Computational notebook: nanobody designs against a peptidase S24/S26-family protein

Target, a peptidase S24/S26A/S26B/S26C domain-containing protein from Alphaproteobacteria: MIRIYKITGNSMYPEYCDKDYLLVFTLFKKQFIKNNQNIVFIHSRLGLIIKKIVSIDYLNKTFCVKGNNSQSISSEMLGIINFSQIKGVPLLHIKNNSN
Starting nanobody, numbered sequentially along the chain: EVQLVESGGGLVQPGGSLRLSCAASDYLFSYAAVGWYRQAPGKGREFVAAISSGGSTEYADSVKGRFTISRDNSKNTVYLQMNSLRAEDTAVYYCAANYEGQLTGPYWGQGTQVTVSS

Predicted complex (target, then binder):
């Protein structure tokens, strides 16, 4: 299943910007996630969110994520994310070209 | 899921003041951009004011000079100080929060009624 999202605000500067579109693939094998990949998941406190994977524990089926800049919520504050929270992977990023 | 609670609404005479609060019990609230919106009966929801996580502010032209948005991150609260209130300010006031990377949004409060009548 593929879902499309319109990004509002300055969500993940500089990678994702206001009015960009994101196509997300929701059916995939979670063992194929890898470090430095952007991932879409339900965060227990923040809801549906996109972040970048910084580390993966395949044995415990968990991972940690980060934002893209120094003002982003830290990996420590975001906490450890379970594979069960994953909702999809970005397939296509359609930039609006607003610098 | 983040929940927002507005408070501070009420009945006030023209020229009066009210201070609205938007509070969350989520310690990540300091990372959210927060805005105030209002909806009068029979009208669409309109932008009032916003404050970024870094403290930058924006106001609708209709409220500039009368309303002040501020935040106290130690209390996880955003305020809207409304001075020199007019009858046309009568509306339900909503706060909304948006987090970096959020794909659905924003989170909305339930609203607080502000009524300005002589």
């Amino acid at each position: 299943m593929i879902r499309i999202y319109k990004i509002t605000g300055n969500s993940m500067y500089p990678e994702y910007c206001d009015k960009d579109y994101l196509l997300v693939f929701t059916l995939f094998k979670k063992q194929f996630i890898k470090n430095n990949q952007n991932i879409v998941f339900i965060h227990s406190r923040l809801g549906l969110i996109i972040k970048k994977i910084v580390s993966i524990d395949y044995l415990n089926k968990t991972f940690c994520v980060k934002g893209n800049n120094s003002q982003s919520i830290s990996s420590e504050m975001l906490g450890i994310i379970n594979f069960s929270q994953i909702k999809g992977v970005p397939l296509l990023h359609i930039k609006n070209n607003s610098n | 899921e983040v929940q927002l609670v507005e408070s501070g609404g009420g009945l006030v005479q023209p020229g009066g003041s009210l201070r609205l609060s938007c509070a969350a019990s989520d310690y990540l609230f300091s990372y959210a951009a927060v805005g105030w919106y209002r909806q009068a009966p029979g009208k669409g929801r309109e932008f009032v004011a916003a404050i970024s996580s870094g403290g930058s502010t924006e106001y609708a032209d209709s409220v500039k000079g009368r309303f002040t948005i501020s935040r106290d991150n130690s209390k996880n609260t955003v305020y809207l100080q409304m001075n020199s209130l007019r009858a046309e300010d009568t509306a339900v006031y909503y706060c909304a929060a948006n987090y970096e990377g959020q794909l659905t949004g924003p989170y909305w409060g339930q609203g607080t009624q502000v009524t300005v009548s002589s």

Every complex described here was modeled, and every binding outcome was computed from those models, not measured.

1. The first design carried Y27D, in CDR1 of the binder. The substitution was expected to enhance affinity, and it became the parent. Y27 had lain against the target's R45 and M77. D27 instead formed a salt bridge with R45, while neighboring L28 also came into contact with R45. A likely reason is charge: an acid pairs with the target's arginine in a way that a neutral tyrosine cannot. Small losses elsewhere, E100 from S72 and L103 from L22, did not outweigh this in the calculation.

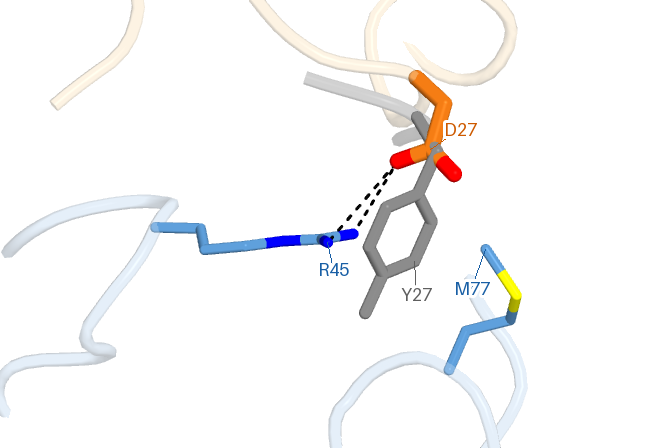
Close-up of Y27D with the target's R45 and M77; the old side chain is gray, the new one orange and the target's residues blue. Dashes in these pictures mark polar contacts in a single prediction; the text follows the consensus of the predictions, so the two can differ.

2. The next design tested G101D, in CDR3. It was disfavored by the calculation, and the parent stayed as it was. G101 had no side chain to offer, but its backbone hydrogen-bonded with the target's T8, S11 and I50. With D101 the model gave no reliable placement, so it cannot be said which of those bonds survived. The contacts therefore leave the predicted loss unexplained.

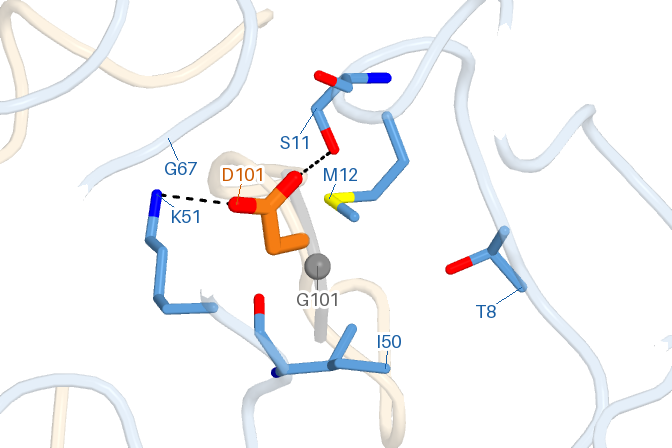
Close-up of G101D with the target's T8, S11, M12, I50, K51 and G67.

3. Y99W + L103A + T104S changed three CDR3 residues together. The calculation put this design about level with the parent, so it was not carried forward. W99 kept the contact of Y99 with the target's L46 and added I73. A103 kept the backbone pairing with L48 but lost the contacts of L103 with Y5, V40, I49 and I50. S104 stayed against L48, and its side chain hydrogen-bonded to the backbone of L46 and L48. The binder also shifted slightly. Gains and losses may have cancelled, though the trio alone cannot show which substitution did what.

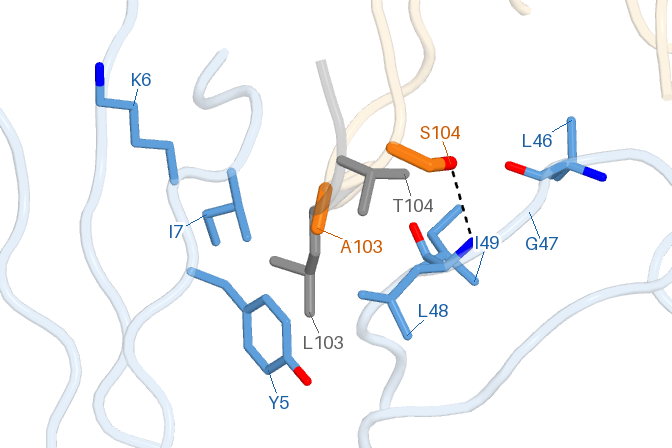
Close-up of L103A and T104S with the target's Y5, K6, I7, L46, G47, L48 and I49.

4. Q102E, also in CDR3, swapped a neutral side chain for an acidic one of similar size. It was expected to reduce affinity, and the parent was kept. The backbone of Q102 had hydrogen-bonded to the target's T8, whereas E102 could not be placed with confidence. Since size hardly changed, the added negative charge is the likelier problem, but no modeled contact confirms this.

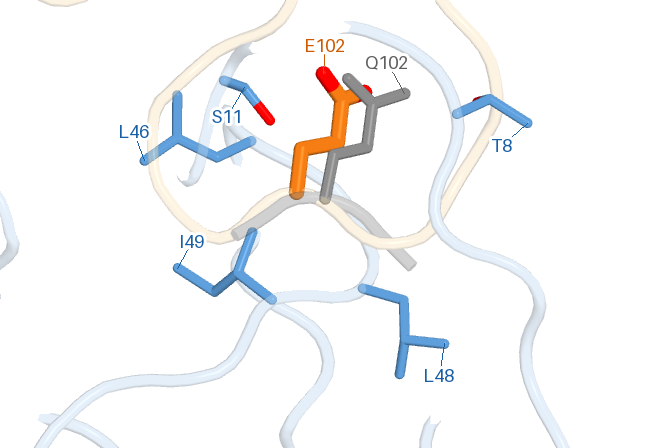
Close-up of Q102E with the target's T8, S11, L46, L48 and I49.

5. Y31M + Q102I + L103Y joined one CDR1 substitution to two in CDR3. The calculation strongly disfavored this design, and the parent stood. In the parent, Y31 touched the target's S72 and I73, the backbone of Q102 bonded to T8, and L103 sat among Y5, V40, L48, I49 and I50. None of the three replacements had a trustworthy position. With all of them changed at once, the large predicted loss cannot be assigned to any one.

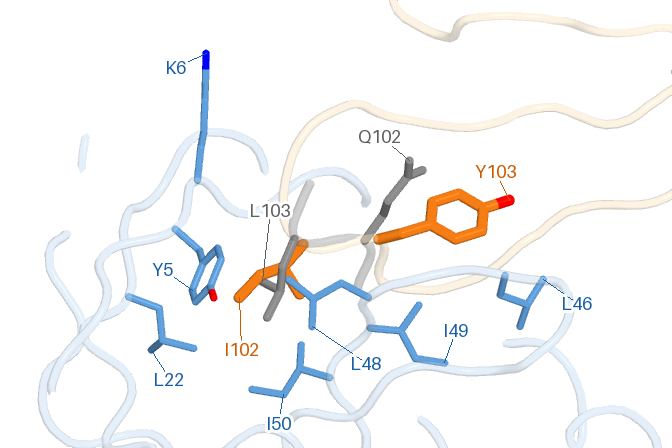
Close-up of Q102I and L103Y with the target's Y5, K6, L22, L46, L48, I49 and I50.

6. Y99W was then made alone, on the same parent used for the trio in the third design. This time the substitution was favored by the calculation, and W99 was carried forward. Both Y99 and W99 lay against the target's L46, and binder L103 regained contact with L22. Contacts to S11 from E100 and G101 were lost. A larger aromatic surface against a leucine is a reasonable explanation. The comparison also suggests that L103A and T104S, between them, had cost the trio this benefit.

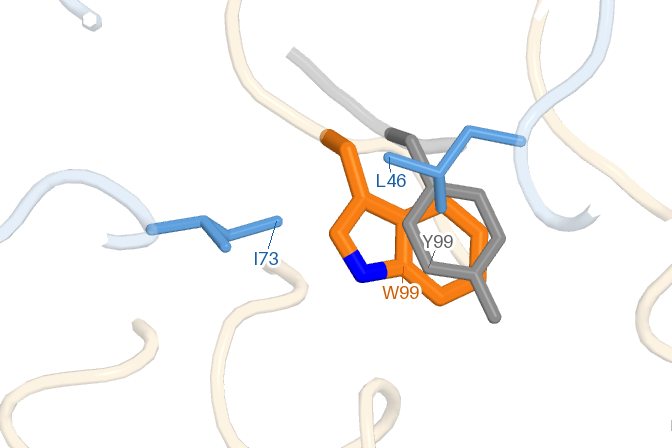
Close-up of Y99W with the target's L46 and I73.

7. L103Y was tested by itself in CDR3. The predicted loss of affinity was large, and the parent was retained. L103 had filled a greasy patch made by the target's Y5, L22, V40, L48 and I50, with its backbone paired to L48. Y103 had no dependable pose. Tyrosine is bulkier than leucine and carries a polar hydroxyl, so it probably suits this patch poorly. The same substitution may have accounted for much of the loss in the fifth design.

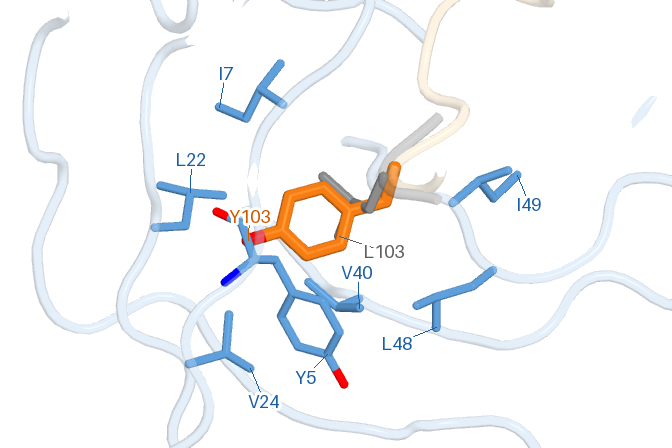
Close-up of L103Y with the target's Y5, I7, L22, V24, V40, L48 and I49.

8. D27Y + V34I + G101S combined a return to the starting residue at 27 with a second CDR1 change and one in CDR3. The calculation strongly disfavored the combination, leaving the parent in place. D27 had held its salt bridge with the target's R45, and G101 its backbone pairing with I50; V34 had no steady contact with the target. None of the new residues was placed reliably. Losing the acid opposite R45 would be expected to hurt, but its share of the loss was not isolated.

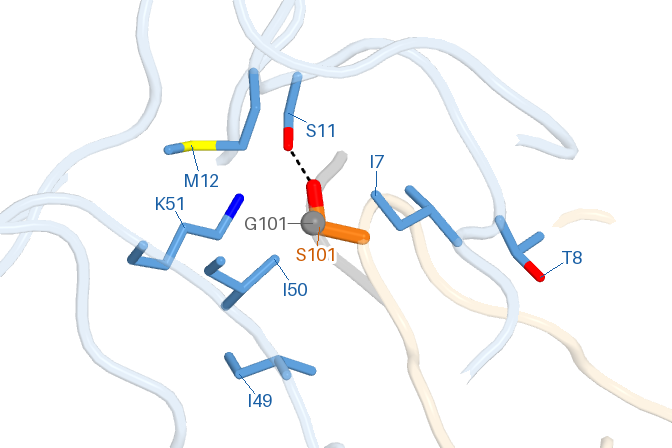
Close-up of G101S with the target's I7, T8, S11, M12, I49, I50 and K51.

9. G101S was now made alone. It was expected to reduce affinity, though less severely than the preceding trio, and the parent did not change. S101 actually gained local contacts: backbone pairing with the target's T8 as well as I50, and a hydrogen bond to S11. Meanwhile, neighboring E100 lost its salt bridge with K51. That lost charge pair may have mattered more than the small polar gains.

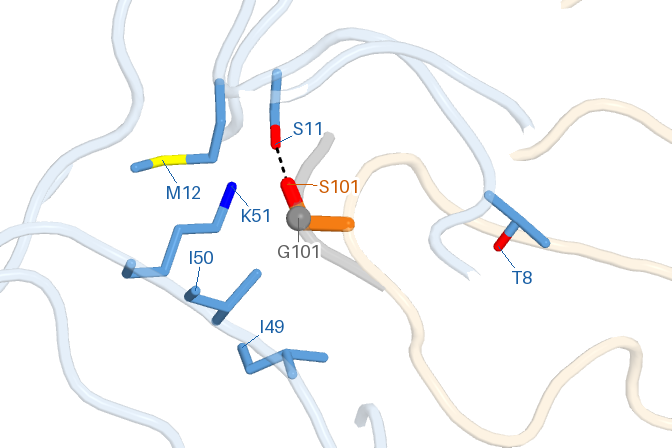
Close-up of G101S with the target's T8, S11, M12, I49, I50 and K51.

10. G101V + Q102M + T104Y put three larger side chains into CDR3. A large drop in affinity was predicted, and the parent remained. G101 had paired with the target's I50 through its backbone, the backbone of Q102 had bonded to S11, and T104 had rested on L48. No replacement had a confident position. Added bulk at three nearby sites is a possible cause, but the design does not separate them.

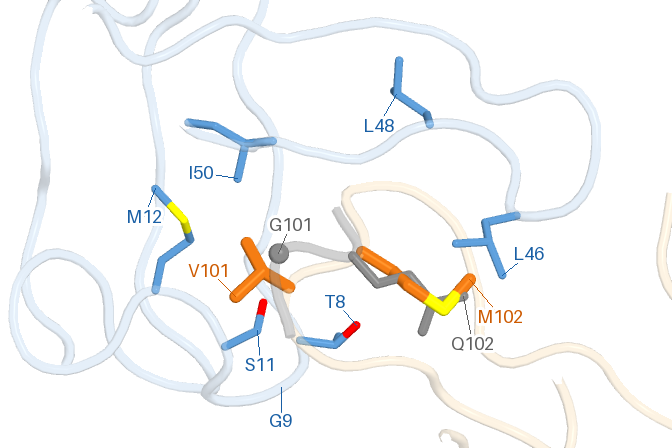
Close-up of G101V, Q102M and T104Y's neighboring region, with the target's T8, G9, S11, M12, L46, L48 and I50.

11. G101D + Q102V + T104R altered the same three CDR3 positions. The combination was expected to enhance affinity, and all three substitutions joined the parent. D101 kept the backbone pairing with the target's I50 and added a salt bridge with K51 and a hydrogen bond to N68. V102 lay against L46 and I49, while R104 kept the contact with L48. Opposite charges at D101 and K51 offer a plausible reason. Yet G101D alone had been disfavored in an earlier parent, so its value appears to depend on its surroundings, and the credit stays with the trio.

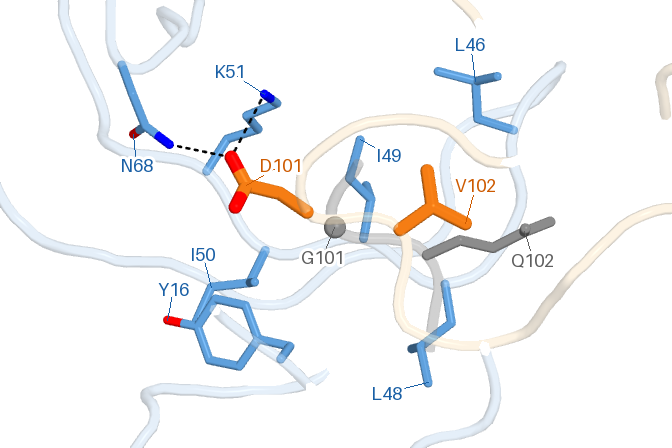
Close-up of G101D and Q102V with the target's Y16, L46, L48, I49, I50, K51 and N68.

12. Y31P + A32G changed two adjacent CDR1 residues. The design was strongly disfavored by the calculation and was set aside. Y31 had rested on the target's S72, I73 and M77, with its backbone hydrogen-bonded to Y13; A32 had only slight contact with Y13. Neither new residue was positioned with confidence. Proline lacks the aromatic ring that had covered this surface, which may explain part of the loss, although A32G was not tested apart from it.

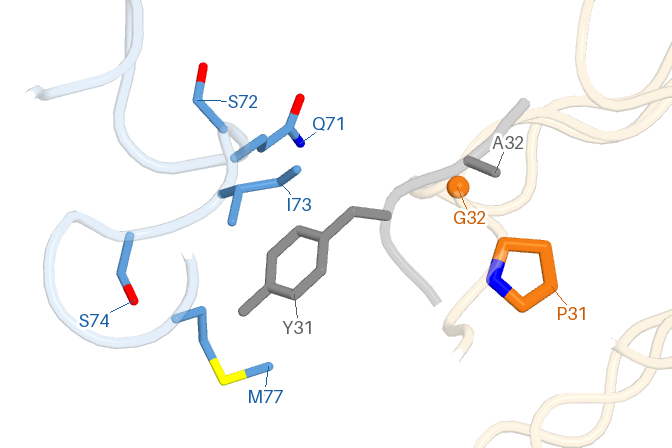
Close-up of Y31P and A32G, with the variant laid onto the earlier design's pose, and the target's Q71, S72, I73, S74 and M77.

13. Y31F + G35E paired two other CDR1 substitutions. This design was favored by the calculation, and both changes were carried forward. F31 reproduced the contacts of Y31 with the target's S72, I73 and M77, and the backbone bond to Y13. E35 reached N10, where G35 had made no steady contact. Binder G105 and P106 lost contacts with G9. The new contact from E35 may have helped, but removing the hydroxyl at 31 may have too, and the pair cannot be divided.

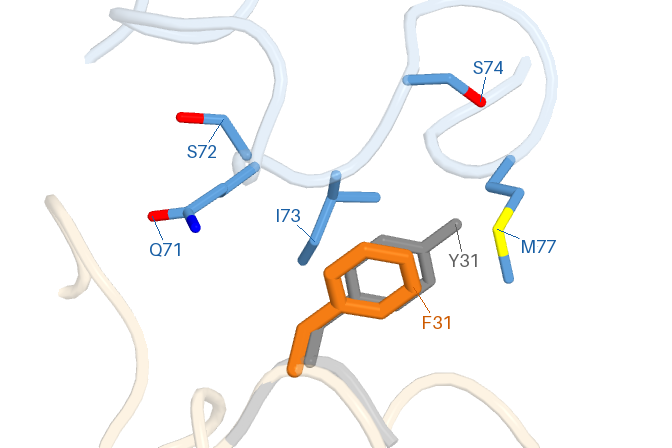
Close-up of Y31F with the target's Q71, S72, I73, S74 and M77.

14. F31Y + N98Q + D101S touched CDR1 once and CDR3 twice. Affinity was expected to fall sharply, and the parent was kept. Y31 still met the target's S72, I73 and M77 but lost the backbone bond to Y13. Q98 stayed on N10 and gained a side-chain hydrogen bond to its backbone. S101 kept the pairing with I50 but lost the salt bridge with K51 and the bond to N68. Removing the charge at 101 is a sensible suspect, though not an isolated one.

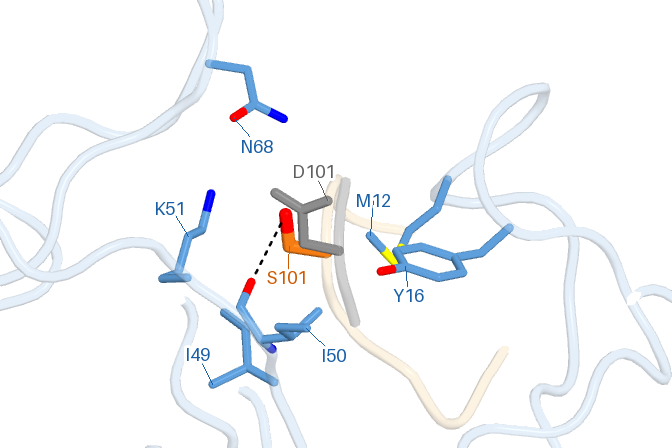
Close-up of D101S with the target's M12, Y16, I49, I50, K51 and N68.

15. A32W placed a large aromatic side chain in CDR1. By itself it was strongly disfavored by the calculation, so alanine stayed. A32 had made only marginal contact with the target's Y13, and W32 was not given a reliable pose. The great increase in size may have been hard to accommodate here, but the model shows no specific clash to confirm it.

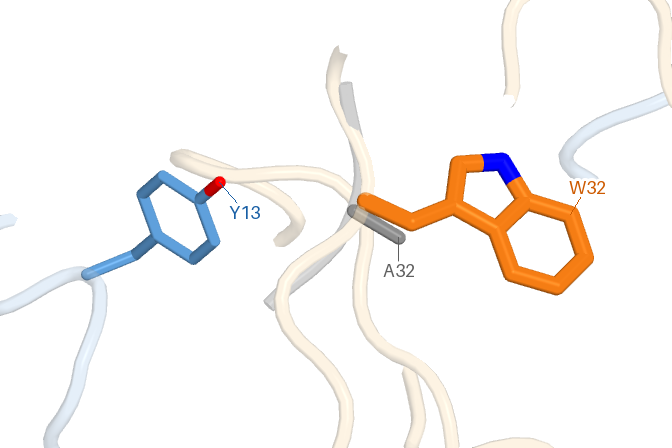
Close-up of A32W, with the variant laid onto the earlier design's pose, and the target's Y13.

16. E35G + N98K + R104T changed one residue in CDR1 and two in CDR3. The design was predicted to lose much of its affinity, and the parent held. K98 gained contacts with the target's T8, G9 and M12 while keeping N10, and T104 made side-chain hydrogen bonds to the backbone of L46 and L48. Against this, G35 no longer reached N10, T104 left Y5, and binder D27 lost its salt bridge with R45. That lost charge pair may have contributed, but the three substitutions cannot be ranked.

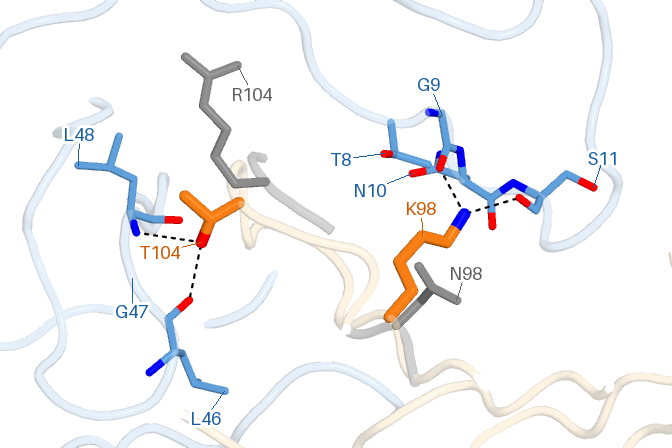
Close-up of N98K and R104T with the target's T8, G9, N10, S11, L46, G47 and L48.

17. N98Q + E100D made two conservative-looking changes in CDR3. The calculation nevertheless disfavored them strongly, and neither was kept. Q98 still lay on the target's N10 and added a hydrogen bond to its backbone. E100 had formed a salt bridge with K51 and hydrogen bonds to N68 and S72; D100 kept only faint contacts around this region. Aspartate keeps the charge but is shorter, so it may not reach as well. Because N98Q came with it, this remains an inference.

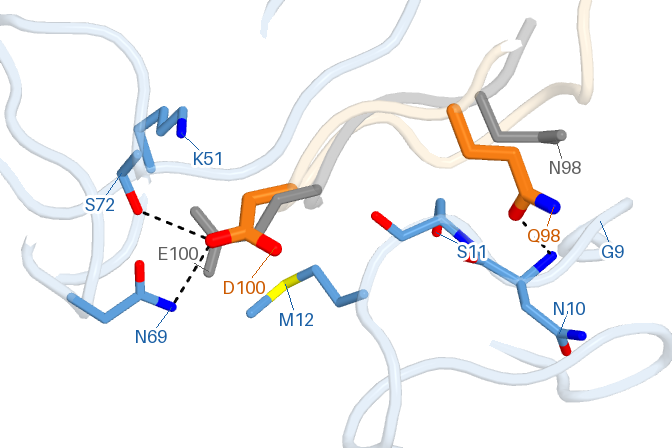
Close-up of E100D and N98Q with the target's G9, N10, S11, M12, K51, N69 and S72.

18. A33W + R104W introduced two tryptophans, one in CDR1 and one in CDR3. The design was expected to reduce affinity, and the parent was unchanged. W33 kept the contact with the target's M12 but lost Y13, and binder F31 lost its backbone bond to Y13. W104 stayed on Y5 and L48 and gained a side-chain hydrogen bond to the backbone of K6. The added bulk at 33 may have disturbed the contacts near Y13, but the pair was not separated.

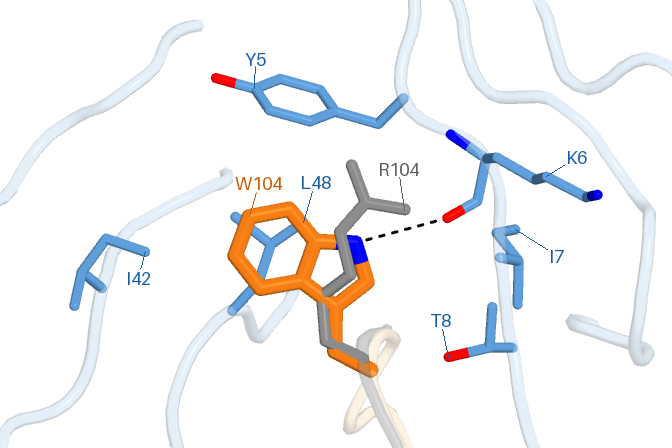
Close-up of R104W with the target's Y5, K6, I7, T8, I42 and L48.

19. L28E exchanged a greasy CDR1 side chain for an acidic one. On its own, it was strongly disfavored by the calculation, and L28 was retained. L28 had lain against the target's R45, L46, I73 and M77. E28 had no dependable position. Although R45 is nearby, a charged side chain probably fits poorly among L46, I73 and M77, where leucine had offered a nonpolar surface.

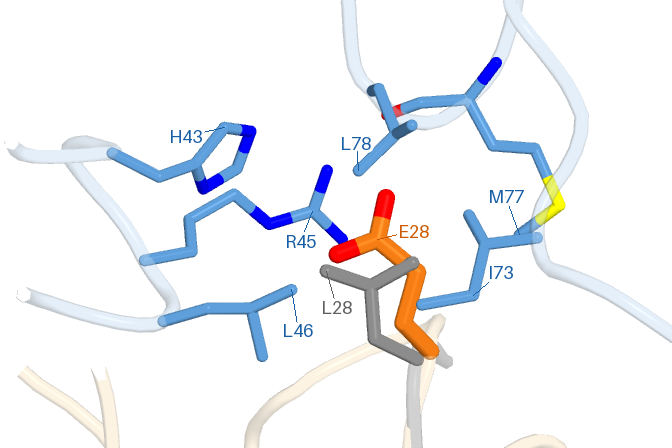
Close-up of L28E, with the variant laid onto the earlier design's pose, and the target's H43, R45, L46, I73, M77 and L78.

The overall best was the thirteenth design, which combined Y27D, Y31F, G35E, Y99W, G101D, Q102V and T104R. Its affinity was predicted to be far higher than that of the starting nanobody.

Final nanobody: EVQLVESGGGLVQPGGSLRLSCAASDDLFSFAAVEWYRQAPGKGREFVAAISSGGSTEYADSVKGRFTISRDNSKNTVYLQMNSLRAEDTAVYYCAANWEDVLRGPYWGQGTQVTVSS

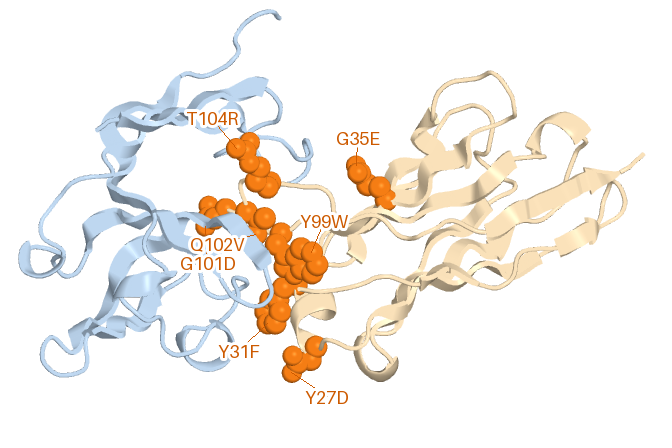
The whole final complex, with the target pale blue, the binder pale orange and the side chains that differ from the start shown as orange spheres.

What this target wants from a binder, as far as these predictions go, is a greasy core edged by well-placed acids. For the core, they favor leucine at 103, against the target's L48, I49 and I50, and leucine at 28, against L46, I73 and M77. Tyrosine at 103 and glutamate at 28 were each strongly disfavored alone. Tryptophan at 99, on L46, was favored over tyrosine in a direct test.

Among the charges, aspartate at 27 has the clearest support, pairing with R45. Glutamate at 100 and aspartate at 101 both pair with K51 in the final model. The shorter acid at 100 appeared only in a strongly disfavored pair. Aspartate at 101 did well alongside V102 and R104, but not alone in an earlier parent; serine there was disfavored alone.

Other positions carry more doubt. Valine at 102 and arginine at 104 were favored only as part of that trio, while glutamate at 102 was disfavored alone. An aromatic residue at 31 suits S72, I73 and M77, and phenylalanine gained favor together with glutamate at 35. Asparagine at 98 touches N10, and every design that replaced it fared much worse, always with other changes present.

The predictions advise against tryptophan at 32 and, less certainly, at 33, where alanine was kept. More broadly, they favor keeping charge out of the leucine-lined surface, preserving the acids opposite R45 and K51, and testing CDR3 substitutions in combination as well as singly, since neighbors can change the outcome.